# Changing an antibody against a YHS domain-containing protein

The target is a YHS domain-containing protein from the PVC group.

Target sequence: MKKRLLIGMMMIAATAVFAEPQTTCPVMKGNKVNPKLYVDADGYRIYVCCGGCKKTIKADPKKYIEQMKAEGVELEKAPETKGDNTSAEKE

Starting antibody Fv, numbered sequentially along each chain: VH: EVQLVESGGGLIQPGGSLRLSCAASGFTFSDHAMSWVRQAPGKGLEWVSVIFVDGTADYADSVKGRFTISRDNSKNTLYLQMSSLRAEDTAVYYCARESFDDNHYWGQGTMVTVSS VL: DIQMTQSPFTLSASVGDRVTITCRASQSILNYLNWYQQKPGKAPKLLIYAANKLVSGVPSRFSGSESGTDFTLTISSLQPEDFATYYCQQMWDFPWTFGQGTKVEIK

This is the structural model for those sequences.
Amino acid sequence: MKKRLLIGMMMIAATAVFAEPQTTCPVMKGNKVNPKLYVDADGYRIYVCCGGCKKTIKADPKKYIEQMKAEGVELEKAPETKGDNTSAEKE
Amino acid sequence: EVQLVESGGGLIQPGGSLRLSCAASGFTFSDHAMSWVRQAPGKGLEWVSVIFVDGTADYADSVKGRFTISRDNSKNTLYLQMSSLRAEDTAVYYCARESFDDNHYWGQGTMVTVSS
Amino acid sequence: DIQMTQSPFTLSASVGDRVTITCRASQSILNYLNWYQQKPGKAPKLLIYAANKLVSGVPSRFSGSESGTDFTLTISSLQPEDFATYYCQQMWDFPWTFGQGTKVEIK
Repeated sequence: MKKRLLIGMMMIAATAVFAEPQTTCPVMKGNKVNPKLYVDADGYRIYVCCGGCKKTIKADPKKYIEQMKAEGVELEKAPETKGDNTSAEKE
Repeated sequence: EVQLVESGGGLIQPGGSLRLSCAASGFTFSDHAMSWVRQAPGKGLEWVSVIFVDGTADYADSVKGRFTISRDNSKNTLYLQMSSLRAEDTAVYYCARESFDDNHYWGQGTMVTVSS
Repeated sequence: DIQMTQSPFTLSASVGDRVTITCRASQSILNYLNWYQQKPGKAPKLLIYAANKLVSGVPSRFSGSESGTDFTLTISSLQPEDFATYYCQQMWDFPWTFGQGTKVEIK
């Protein structure tokens, strides 16, 4: 029986949790996001916990986007700009 | 069990430099933004600076360009490098762990006196 | 910068009195406001966070409220140990400014 090979391939069942919604501020990790506070950058919406953290994200949004993706966060897509009303089902 | 212990205060002449330290224990230091807050004798509290988990910082205008906040996560220590000191920098300097809930903690402070 | 205008500067009251201290923010700060108590020679102690949430272990005679940009700390029945200076601090935007302080003196 070659079940051992299948078990080795089954390590995918212990795969990292699918990307999860953002729940904490990437600047102040001990703090939950405020759902009304965010920065839209590079096509993503990045939630934060205060106005000061918002400024920090704006200064280098790419760094925080890459950091959060590496941590397994599923980033929310930013709304399209005004005037681009193609469909509600956007990427 | 959270402890913040400031040190490095003392008497210094105007124009001098001084480095404050804040030794942290009882929590995962690298996960928290840290601040310095000061209080001149007989006066109110003044926020001085914050350093974030990624090492970026912000400063009050009164100290910008003269003070540098830094952290060493391997030593659980926060620093404030003060340069071009002035009489108005005379204060007790507090180290604080920043939070938006009841986990906001302060040290007991270290006194800096800038006098000729 | 967000200015926090705290009043009164000094307050004299008797044991048992209801004491009210106010802070006004120069702009909206949502509920991002802390209240601190400081006794001479000591570090400030957090009493209330998020405008109205009492820290565990702080006596229930302390409470906080907000209306727009006006914030209030109330001591419902002043005790001798409440002699101290009280500060508000906004935590919305940098610099995280403090009010000027209110010294509460027991008559």

Nothing here has been tested at the bench: every structure and every effect on binding is a model's prediction.

## Light Y32->E and light D93->N

Light Y32, in CDR-L1, lies against the target's C49 and C50 and hydrogen bonds to N34 and the C49 backbone. Light D93, in CDR-L3, forms a salt bridge with target K55. The first mutant changes them to glutamate and asparagine.

Basically, the pair pushes predicted binding far downward. The mutant cannot be placed reliably, so its contacts are unknown. Losing a ring and a charge pairing could both hurt. The starting design stays.

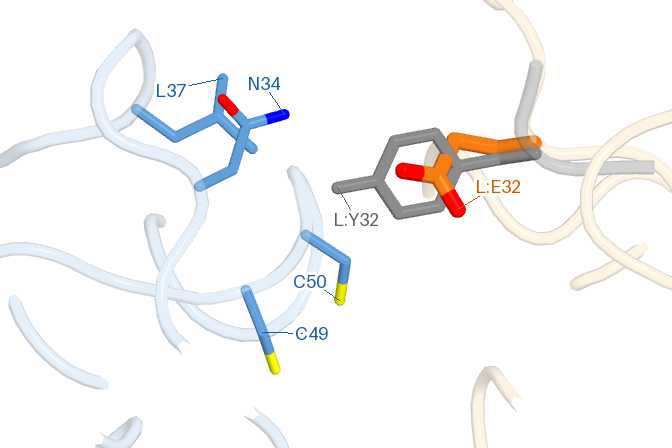
Light Y32->E, overlaid on the earlier pose near target N34, L37, C49 and C50, with the old side chain gray, the new one orange and the target blue. In every panel, a dashed line is a polar contact in that particular model; the text follows the consensus of the predictions, so the two can differ.

## Heavy D54->S and light F94->Y

Heavy D54, in CDR-H2, makes a salt bridge with target K63, while light F94, in CDR-L3, rests against target G52. Both become residues with a hydroxyl.

The predicted call: no real difference. Heavy S54 touches and hydrogen bonds to target Y64. Light Y94 stays against G52 and adds hydrogen bonds to its backbone and to target T56. These may offset the lost salt bridge, but neither change is kept.

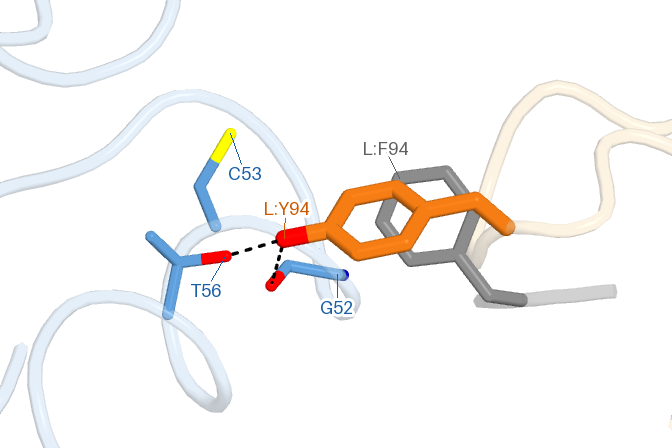
Light F94->Y beside target G52, C53 and T56.

## Light L30->A and light D93->G

Light L30, in CDR-L1, has no lasting contact with the target, whereas light D93 holds target K55. This mutant shortens the first side chain and removes the second.

Adding these changes should make binding much weaker, and no dependable pose emerges. Both mutants that remove the light D93 charge have fared badly, which suggests the salt bridge matters, though each carries another change.

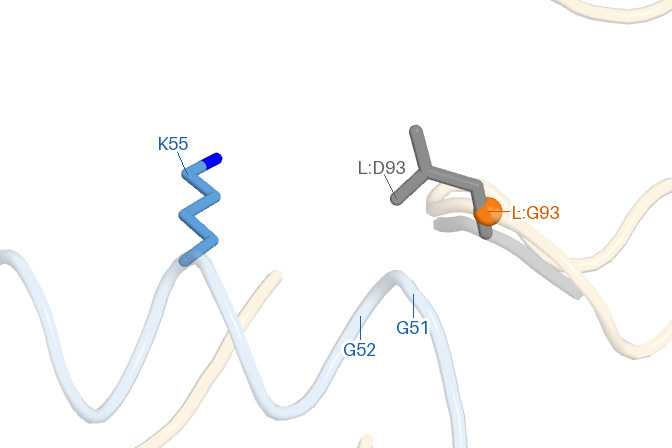
Light D93->G near target G51, G52 and K55.

## Light L30->M and light Y32->R

Light L30, with no steady partner, becomes methionine. Light Y32, which covers target C49 and C50 and bonds to N34, becomes arginine.

Basically, this pushes modelled binding downward. Light M30 only grazes target N34, and light R32 only grazes C49. Arginine can donate hydrogen bonds, but its flexible chain seems a poor substitute for a flat ring here.

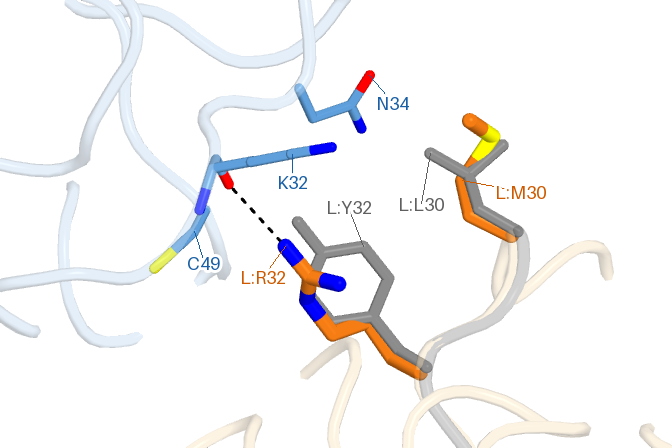
Light Y32->R and L30->M near target K32, N34 and C49, with the old binder overlaid on the new pose.

## Heavy F52->L and light Y32->F

Heavy F52, in CDR-H2, leans on target V27 and now becomes leucine. Light Y32 keeps the ring that meets target C49 and C50 but gives up its hydroxyl.

The computed call: worse, with a pose too uncertain to read. Phenylalanine cannot make tyrosine's side-chain hydrogen bonds, so a ring alone may not suffice, although the smaller heavy L52 could also be responsible.

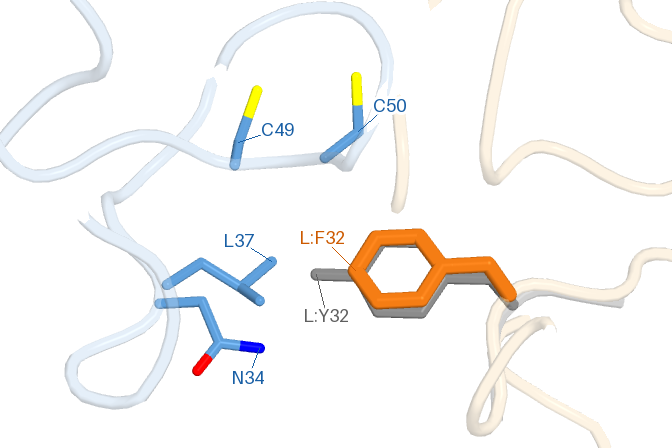
Light Y32->F near target N34, L37, C49 and C50.

## Heavy A33->Q and heavy F100->L

Heavy A33, in CDR-H1, hardly reaches target M28. Heavy F100, in CDR-H3, sits among target M28, N31, C49 and C50, with its backbone hydrogen bonded to N31. One side chain grows and the other shrinks.

Adding this pair should make binding tighter, and it becomes the best design so far. Heavy Q33 now presses against M28. Heavy L100 lets go of C50 but keeps the other contacts, and heavy T56 gains a hydrogen bond to target K63. A closer fit around M28 may explain the gain, but neither change can claim it alone.

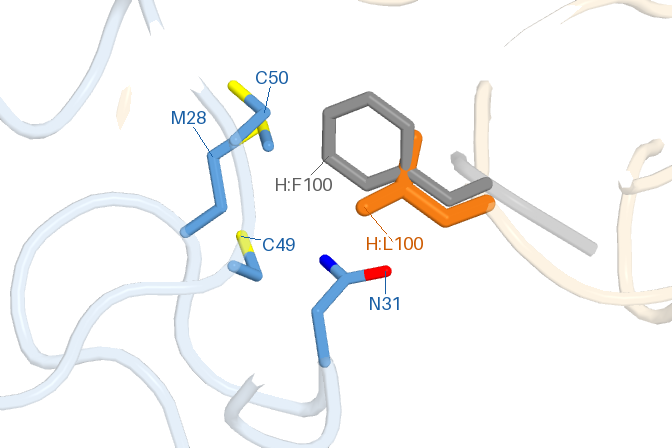
Heavy F100->L among target M28, N31, C49 and C50.

## Heavy F52->L and heavy L100->A

In the best design so far, heavy F52 contacts target V27 and M28, and heavy L100 contacts M28, N31 and C49. This mutant trims both.

Basically, the trimming pushes predicted binding sharply downward. Heavy L52 only skims its partners, heavy A100 holds nothing steadily, and the heavy T56 bond to K63 disappears. This patch probably needs enough hydrophobic bulk to keep the surfaces together.

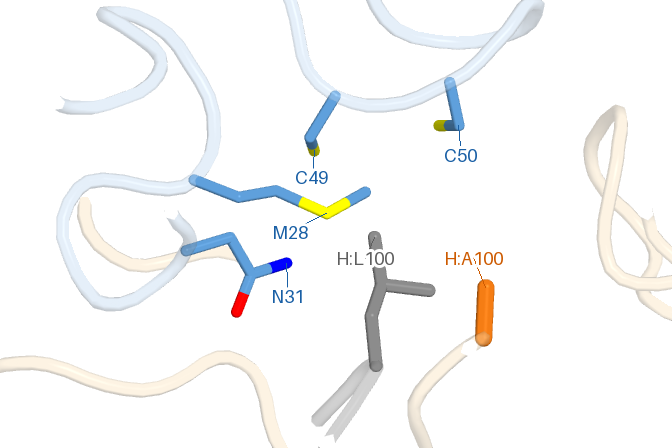
Heavy L100->A near target M28, N31, C49 and C50.

## Light Y32->V and light W96->M

Light Y32 spans target N34, C49 and C50, and light W96, in CDR-L3, touches target M28. Both aromatics become smaller hydrophobic residues.

The predicted call: worse. Light M96 still meets M28, but light V32 has no stable contact, probably because it is short and cannot hydrogen bond through its side chain. Light L30 picks up target L37, while heavy F52 and V53 lose their hold on V27, M28 and K29.

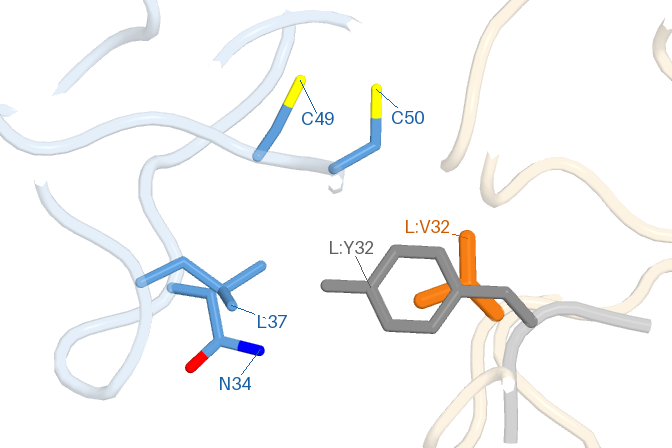
Light Y32->V near target N34, L37, C49 and C50.

## Light Y32->N and light W92->Y

Light W92, in CDR-L3, lies against target L37, C50 and G51 and makes backbone-to-backbone hydrogen bonds with G51 and G52. It becomes tyrosine, while light Y32, over C49 and C50, becomes asparagine.

Adding these changes should make binding far weaker. The pose shifts. Light Y92 keeps the backbone bonds and G51 but loses L37 and C50, and light N32 retains only the bond to the C49 backbone. Heavy F52 also leaves M28, and heavy T56 leaves K63. Hydrogen bonds apparently cannot make up for the missing ring surface.

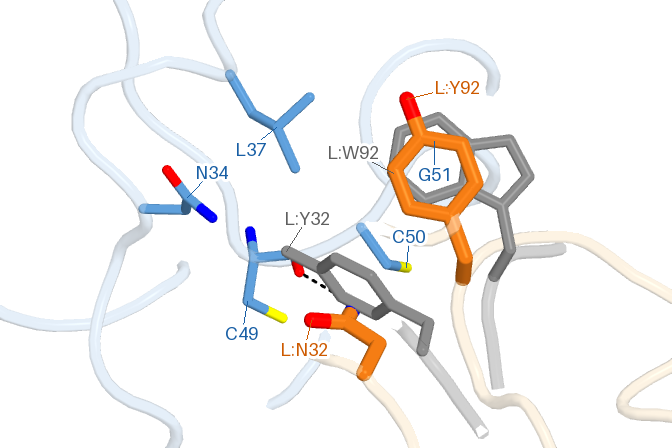
Light W92->Y and Y32->N near target N34, L37, C49, C50 and G51.

## Heavy D54->N and heavy L100->Y

Heavy D54 gives up the charge it pairs with target K63. Heavy L100, against target M28, N31 and C49, becomes tyrosine.

Basically, this pushes computed binding downward. Heavy N54 finds no steady partner, and heavy T56 also releases K63. Heavy Y100 reaches C50 but loses the backbone bond to N31. Phenylalanine kept that bond, so the ring itself is unlikely to be the problem; the lost polar contacts are a likelier cause.

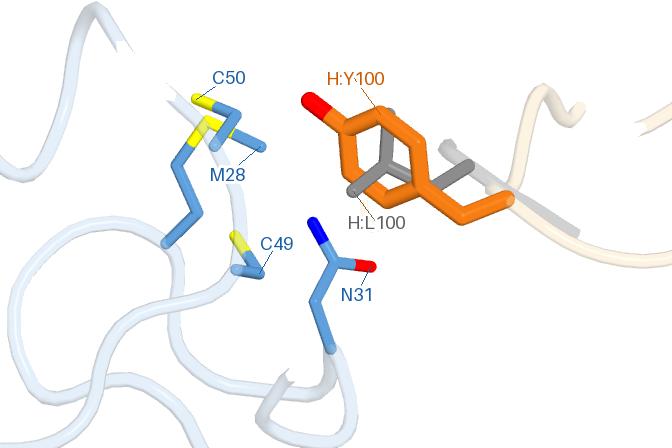
Heavy L100->Y among target M28, N31, C49 and C50.

## Heavy S99->K and light W96->F

Heavy S99, in CDR-H3, hydrogen bonds to target N31 and becomes lysine. Light W96, against target M28, takes a smaller ring.

The modelled call: better, and both changes enter the best design so far. Heavy K99 lies along target G30, light F96 still meets M28, and heavy Q33 gains a hydrogen bond to the K29 backbone. Glycine leaves the backbone accessible, which may suit a long side chain. The heavy T56 bond to K63 is lost, so it seems dispensable.

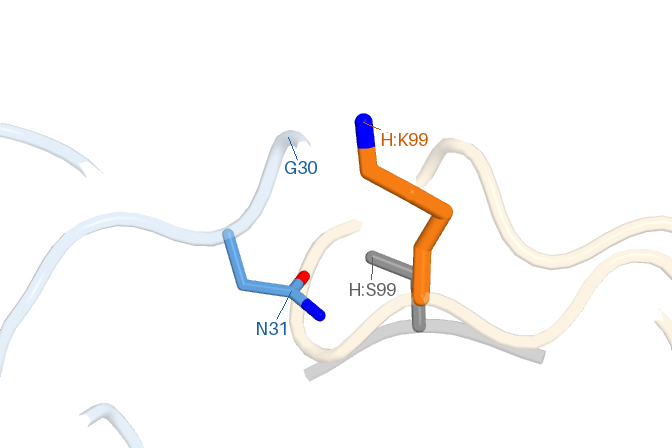
Heavy S99->K beside target G30 and N31.

## Light F94->Y and light F96->Y

Light F94 and F96 both touch target M28 at this point, and each receives a hydroxyl.

Adding both should make binding weaker. Light Y94 stays on M28, but light Y96 only brushes M28 and C50, and heavy Q33 loses its bond to the K29 backbone. Light Y94 appeared earlier in a mutant that changed little, so suspicion leans toward a polar group at light 96 disturbing the fit around methionine.

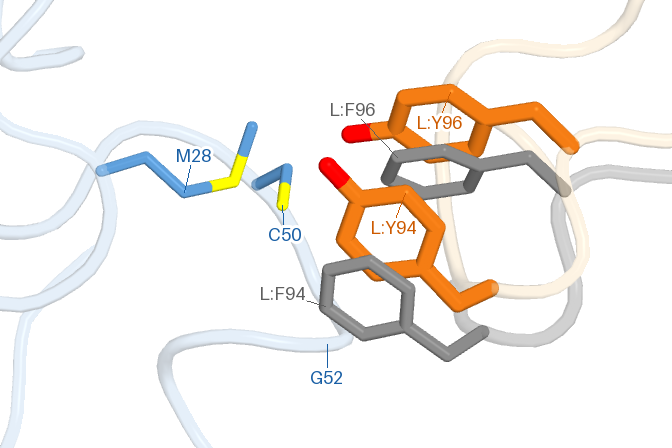
Light F94->Y and F96->Y near target M28, C50 and G52.

## Heavy V53->A and heavy D58->N

Both positions belong to CDR-H2. Heavy V53 rests on target K29, and heavy D58 has no regular contact with the target.

Basically, the pair pushes predicted binding upward, and it is carried forward as the best design so far. Heavy A53 only just reaches K29, heavy N58 still has no partner, and heavy D54 gains a hydrogen bond to target Q67. The loop may settle differently, but the changed residues' own contacts do not explain the gain.

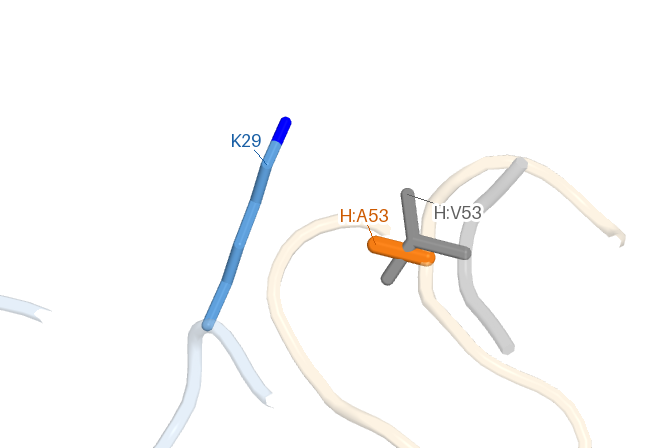
Heavy V53->A beside target K29.

## Light D93->E and light F94->Y

Light D93 lies against target G52 and K55 and forms the salt bridge, while light F94 touches target M28 and G52. The acid grows longer and the ring gains a hydroxyl.

The computed call: much worse. Light E93 keeps the salt bridge but not the close packing, and light Y94 keeps only M28. Heavy Q33 loses its bonds to the K29 and G30 backbone, and heavy D54 loses Q67. Charge alone seems insufficient at light 93, although the tyrosine may share the blame.

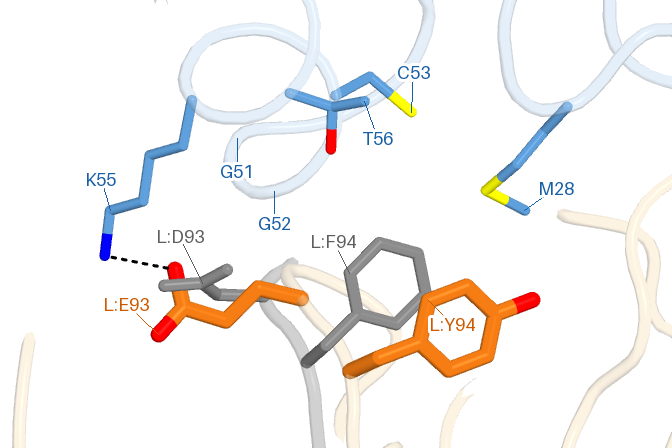
Light D93->E and F94->Y near target M28, G51, G52, K55 and T56.

## Heavy D31->A and light F94->G

Heavy D31, in CDR-H1, has only glancing contact with target K29 and G30 and becomes alanine. Light F94, between target M28 and G52, becomes glycine.

Adding these changes should make binding much weaker. Heavy A31 just brushes K29, and light G94 just brushes K55. The heavy Q33 bonds to K29 and G30 and the heavy D54 bond to Q67 again vanish. The missing ring is the likelier cause, since glycine leaves a gap and can loosen the loop.

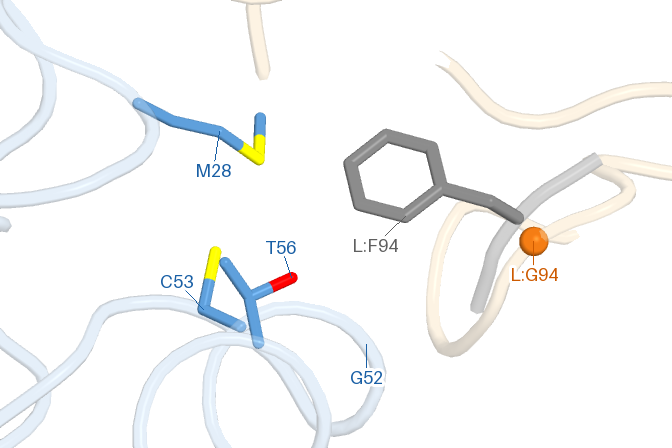
Light F94->G near target M28, G52, C53 and T56.

## The overall best design

The best design carries heavy A33->Q, V53->A, D58->N, S99->K and F100->L, plus light W96->F. It is predicted to bind far better than the start, and its interface is modelled with confidence.

Final sequence: VH: EVQLVESGGGLIQPGGSLRLSCAASGFTFSDHQMSWVRQAPGKGLEWVSVIFADGTANYADSVKGRFTISRDNSKNTLYLQMSSLRAEDTAVYYCAREKLDDNHYWGQGTMVTVSS VL: DIQMTQSPFTLSASVGDRVTITCRASQSILNYLNWYQQKPGKAPKLLIYAANKLVSGVPSRFSGSESGTDFTLTISSLQPEDFATYYCQQMWDFPFTFGQGTKVEIK

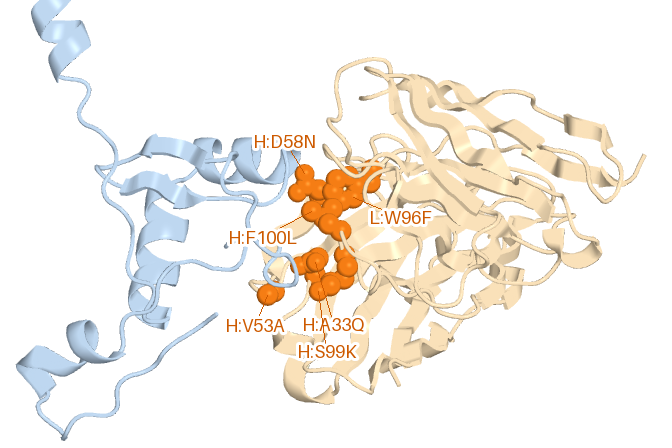
The final complex, with the target pale blue, the binder pale orange and side chains that differ from the start as orange spheres.

## What this target wants

Bearing in mind that every change was tried in a pair, the predictions favor substantial, mostly hydrophobic side chains around the target's V27 to N31 loop. Phenylalanines at heavy 52, light 94 and light 96 surround M28, and leucine at heavy 100 meets N31 and C49. Long, polar heavy Q33 and K99 reach the loop's backbone at K29 and G30.

Over the target's C49 to G52 stretch, they favor tyrosine at light 32, offering both a ring and a hydroxyl, and the broad tryptophan at light 92. Aspartates at light 93 and heavy 54 pair with target K55 and K63, though serine at heavy 54 is tolerated in one mutant.

The predictions argue against replacing light Y32 or D93, even with close relatives, shrinking heavy F52 or light W92, cutting heavy 100 to alanine or light 94 to glycine, and adding a hydroxyl at light 96.